Editing a minibinder against a glutamine amidotransferase domain protein

The target was a glutamine amidotransferase domain-containing protein from Methyloceanibacter superfactus, or possibly one domain of it. The site took in a short strand, several helices and nearby loops, with both hydrophobic and charged side chains.

The target sequence was: MSVNDPLPWIEDELSLIRQGQARGMPMLGHCLGSQLISKALGGTVAPMPAKEIGWHTVTRSERSGADAWLGDVPDQFDILIWHHDAFTLPPGADPLYSSPFCPDQAFVLGNTLATVAHIEVTAPLLREWLSIYGHDIAPVSASVQDIEQIRHRLDERVQEMHDTLTDRLYDRWLARLPEHESR

The binder, a helical protein of 65 residues, began as: MSEEIDEALDKLEELAKKYKFPETFRKIIKALRKVAKEALEFSSSDEEKEILLQYLKGKLKELNQ

All structures and outcomes here were predicted by a model, and none was tested experimentally. Each design was made from the best one so far, the parent sequence, and compared with it.

The first design made V35→I in the binder's second helix. The starting binder had no reliable placement on the target, so the valine's contacts were unknown. Per the model, V35→I probably enhanced recognition of the target, and it was kept. The isoleucine rested against target P26 and L177, perhaps helped by its slightly longer reach.

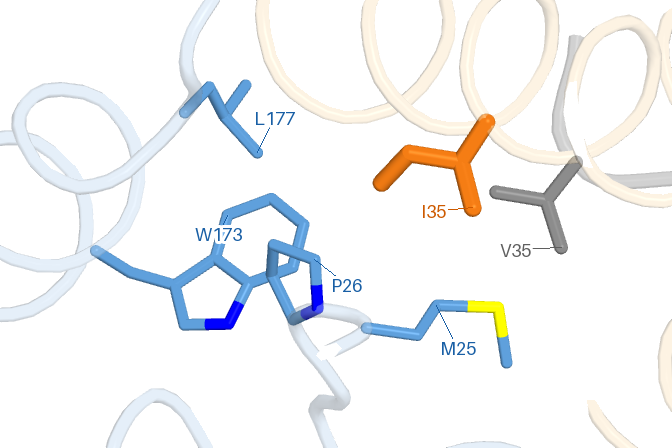
V35→I near target P26 and L177, with the old side chain gray, the new one orange and target residues blue. Dashes in these pictures mark polar contacts in a single prediction; the discussion ignores those that don't recur across predictions.

Next came Y55→L in the third helix, where the tyrosine grazed target strand residues M27 and L28. The edit appeared to impair predicted binding and was dropped. The binder could no longer be placed with confidence. Leucine may have been too short here, or the ring or hydroxyl may have mattered.

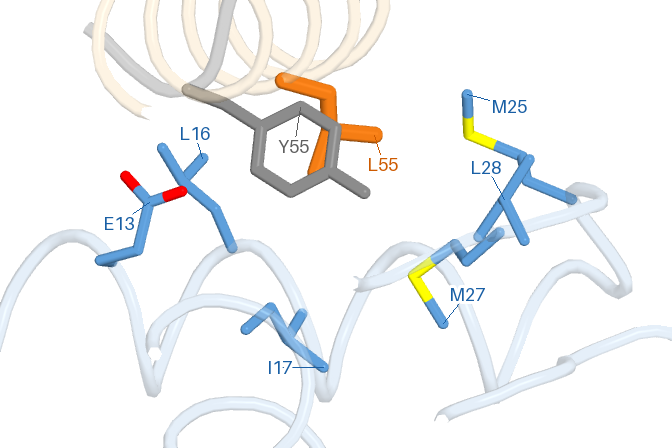
Y55→L near target M25, M27 and L28.

The next design paired K34→E with I35→Q in the second helix. The lysine had brushed target S182, while the isoleucine lay against P26 and L177. All told, this variant was predicted to bind about as well as the parent sequence, which stayed in place. The glutamate found no lasting partner, and the glutamine only skimmed P26 and L177. Length may have counted for more than hydrophobicity at position 35, although the two edits could have offset each other.

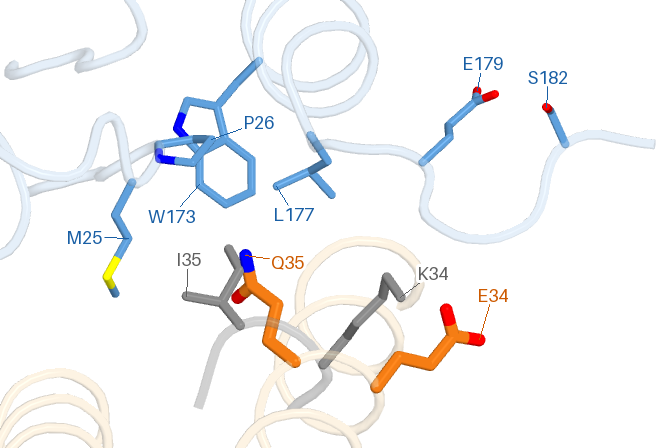
K34→E and I35→Q near target P26, L177 and S182.

I28→L changed a second-helix residue nestled against target L28, Y170, W173 and L174. Per the model, it probably impaired recognition, and the isoleucine stayed. No dependable complex emerged. Since the two side chains are isomers, this hydrophobic patch, or the binder's own packing, seemed sensitive to where the side chain branched.

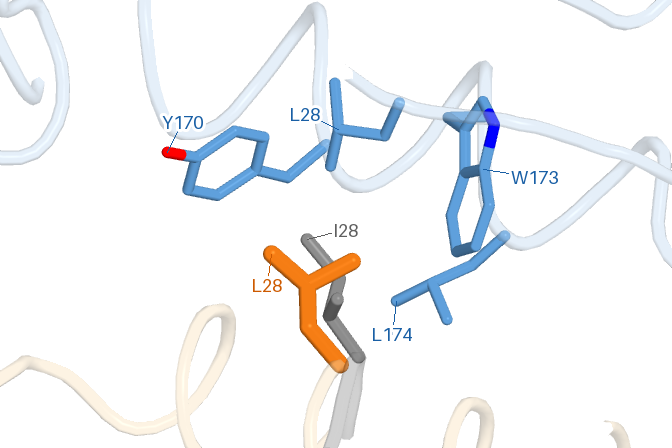
I28→L among target L28, Y170, W173 and L174.

In the same helix, T24→H was combined with A31→Y. The threonine had hydrogen-bonded to target D167 and leaned on Y170, and the alanine just reached L174 and L177. The pair appeared to weaken modelled binding and was discarded. The binder's position became uncertain. Either larger side chain could have crowded the target helix opposite.

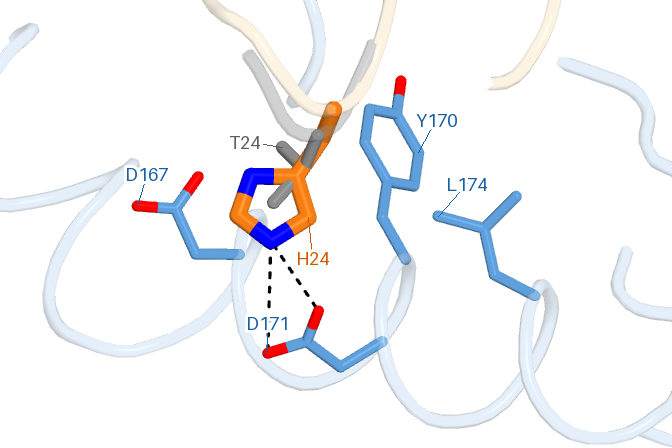
T24→H near target D167, Y170 and D171.

Two binder loop positions then changed together, F21→L and Q65→H. The phenylalanine had sat against target E120, T122 and L125, and the terminal glutamine lightly touched W129 and Y133. All told, this variant was predicted to bind more strongly, and it became the parent sequence.

The leucine made only faint contact with the same neighbors, but the histidine settled against target W82, W129 and Y133. Elsewhere, binder F25 met target E120 and the backbone of binder N64 hydrogen-bonded to Y133, while binder Y19 lost its hydrogen bond to E128. A histidine ring plausibly suited the aromatic cluster, though neither edit was tested alone.

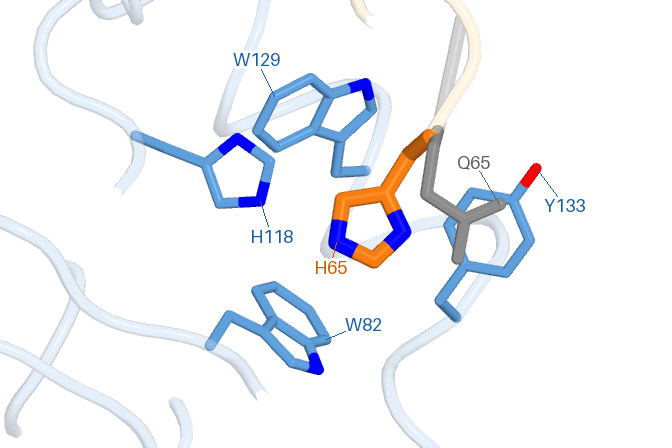
Q65→H near target W82, W129 and Y133.

E47→Y replaced a third-helix glutamate that touched and hydrogen-bonded to target Q19. Per the model, it probably impaired recognition, so it was set aside. The tyrosine kept that bond and added contacts with target L16 and R23. Binder Y19 also regained its bond to E128, and binder K59 met L28. However, binder F25 left target E120, H65 left target W82, and Y55 lost a hydrogen bond to the target's L28 backbone. Accommodating the bulky ring may have shifted the binder at the expense of more valuable contacts.

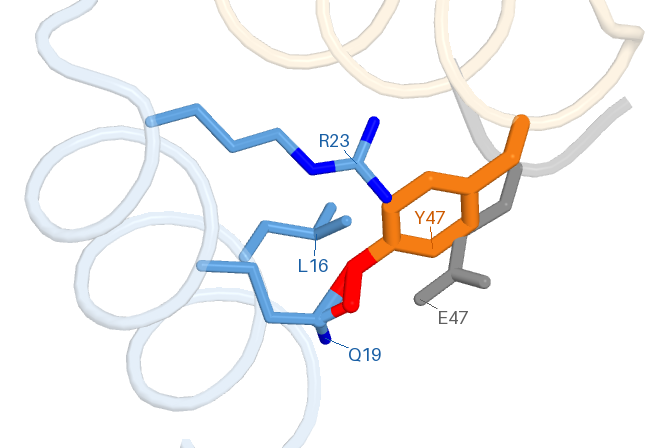
E47→Y near target L16, Q19 and R23.

Another design joined Y19→W in the first helix with N64→L in the third. The tyrosine had lain against target P124, L125 and E128, its backbone hydrogen-bonded to T122, while the asparagine's backbone bonded to Y133. The edits appeared to impair predicted binding severely and were not kept. With no trustworthy complex to inspect, the cause stayed open, though a new side chain can disturb even backbone bonds by changing local packing.

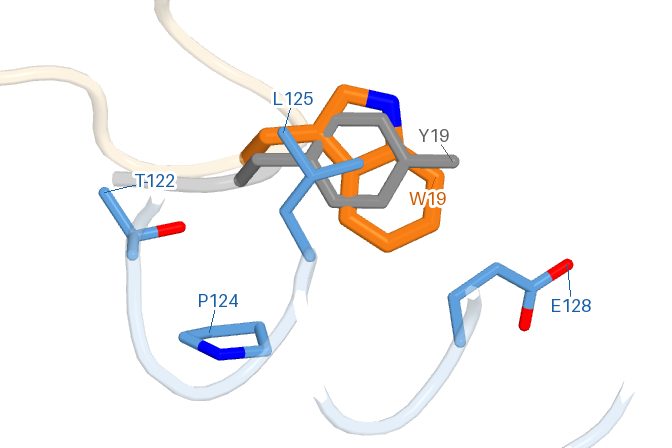
Y19→W near target T122, P124, L125 and E128.

T24→V altered only the threonine that bonded to target D167 and contacted Y170. All told, the variant was expected to bind far more weakly, and threonine was retained. The model found no convincing placement. Valine has nearly the same shape but carries a methyl in place of the hydroxyl, which pointed to the hydrogen bond with the aspartate as the important feature.

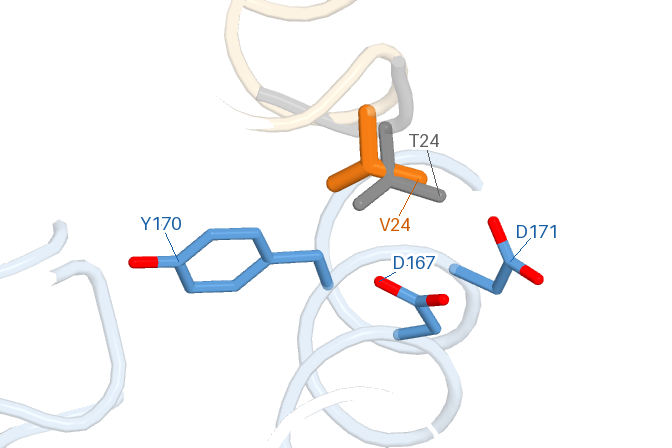
T24→V near target D167, Y170 and D171.

L21→F and H65→K followed. The leucine had grazed target E120, T122 and L125, and the histidine sat against W82, W129 and Y133. Per the model, the pair probably impaired recognition greatly, and the parent sequence stood.

Phenylalanine restored closer packing at position 21, but the lysine only brushed target E128, I132 and Y133. Binder Y19 regained its bond to E128, while three binder-to-target links disappeared: F25 with E120, the E48 salt bridge with R23, and the N64 backbone bond with Y133. A flexible, charged chain was probably a poor substitute for a ring among the aromatics, although the edits were not separated.

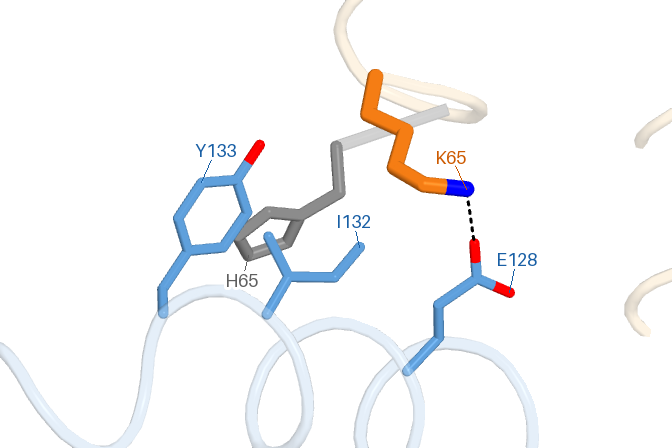
H65→K near target E128, I132 and Y133, with the old binder laid onto the new pose.

Y19→D was then paired with L63→A in the third helix. The tyrosine had covered target P124, L125 and E128 and made a backbone bond to T122; the leucine's backbone bonded to W129. These edits appeared to reduce computed binding sharply and were dropped. No clear binding arrangement remained. Aspartate may have been repelled by target E128, or alanine may have loosened the end of the binder's helix.

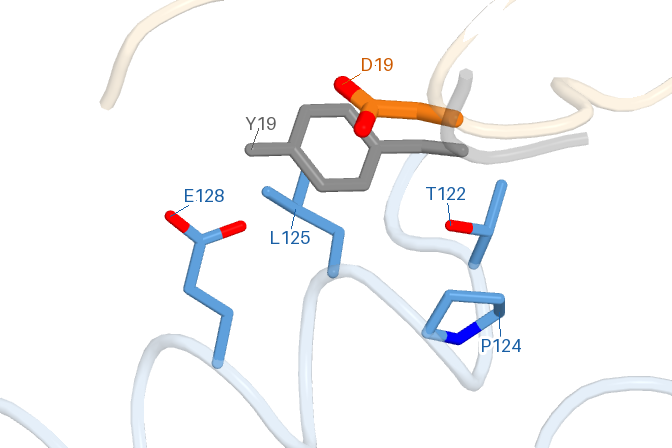
Y19→D near target P124, L125 and E128.

Y55→L was tried on the current parent sequence, where the tyrosine pressed against target M25 and M27 and hydrogen-bonded to the L28 backbone. All told, the variant was predicted to bind far more weakly and was rejected. It could not be placed reliably. Tyrosine likely did two jobs here, offering a ring to the methionines and a hydroxyl to the strand, and leucine had neither.

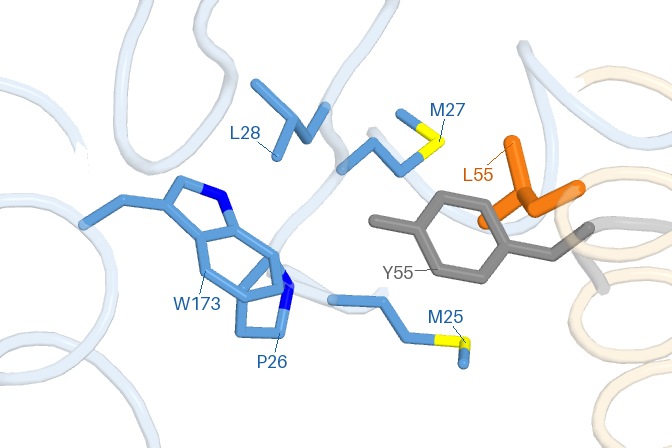
Y55→L near target M25, M27, L28 and W173.

K61→R changed a third-helix lysine that only just reached target W9. Per the model, it probably enhanced recognition, and it was carried forward. The arginine lay against W9 and formed a salt bridge with target E13. Its flat, positively charged tip plausibly suited a tryptophan with an acid nearby.

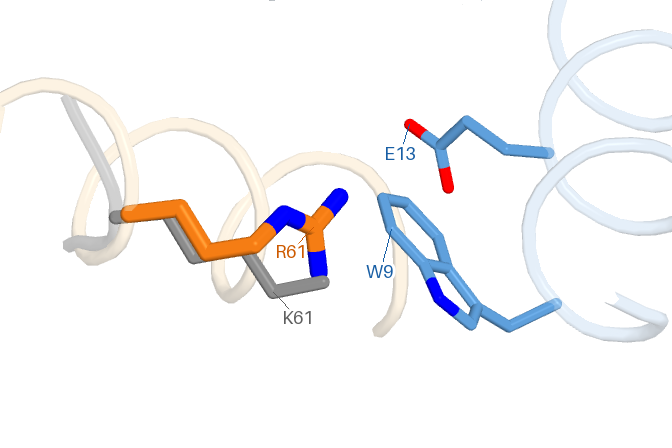
K61→R near target W9 and E13.

F25→Y in the second helix came together with E47→L. The phenylalanine had contacted target E120 and Y170, and the glutamate by now formed a salt bridge with R23. The pair appeared to improve predicted binding, and both edits entered the parent sequence. The tyrosine kept the same partners, while the leucine gave up the bridge and rested on target Q19. These contacts did not explain the gain or show which edit produced it.

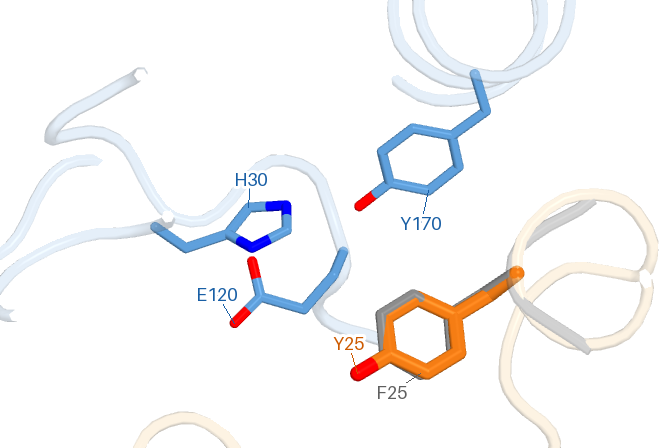
F25→Y near target H30, E120 and Y170.

L21→A was combined with E38→K in the second helix. The leucine had lightly touched target E120, T122 and L125, and the glutamate had no consistent target partner. All told, this variant was predicted to bind far more weakly and was not kept. The lysine met target H180 and bonded to its backbone, but the alanine only grazed T122. Binder Y25, E62 and L63 lost their respective links to target E120, G29 and W129. Leucine may have supported the surrounding interface despite its light contacts, or the lysine may have pulled the binder askew.

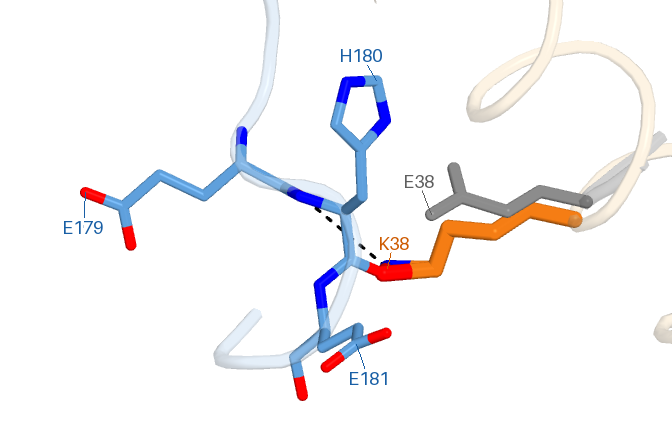
E38→K near target E179, H180 and E181.

The best design overall carried F21→L, F25→Y, V35→I, E47→L, K61→R and Q65→H. It had a confidently modelled interface and was predicted to bind far better than the start.

Its sequence was: MSEEIDEALDKLEELAKKYKLPETYRKIIKALRKIAKEALEFSSSDLEKEILLQYLKGKLRELNH

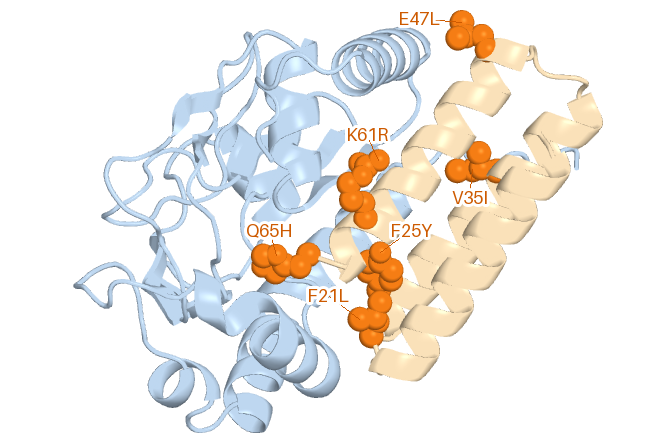
The whole final complex, with the target pale blue, the binder pale orange and side chains that differ from the start as orange spheres.

The predictions favored a second helix with threonine at 24, offering a hydroxyl to target D167, and isoleucine at 28 against Y170, W173 and L174. Isoleucine was preferred to valine at 35, although it was not among the final model's main contacts. In the third helix, they favored tyrosine at 55 against the target's methionines and strand backbone, and arginine at 61 against W9; its bridge to E13 was not seen in the final model.

Paired edits gave less certain support for binder tyrosines at 19 and 25, leucines at 21 and 47, and histidine at 65 in the target's aromatic cluster. The predictions argued against valine at 24, leucine at 28 or 55, and tyrosine at 47, and more broadly against gaining a local contact while giving up established ones across the interface.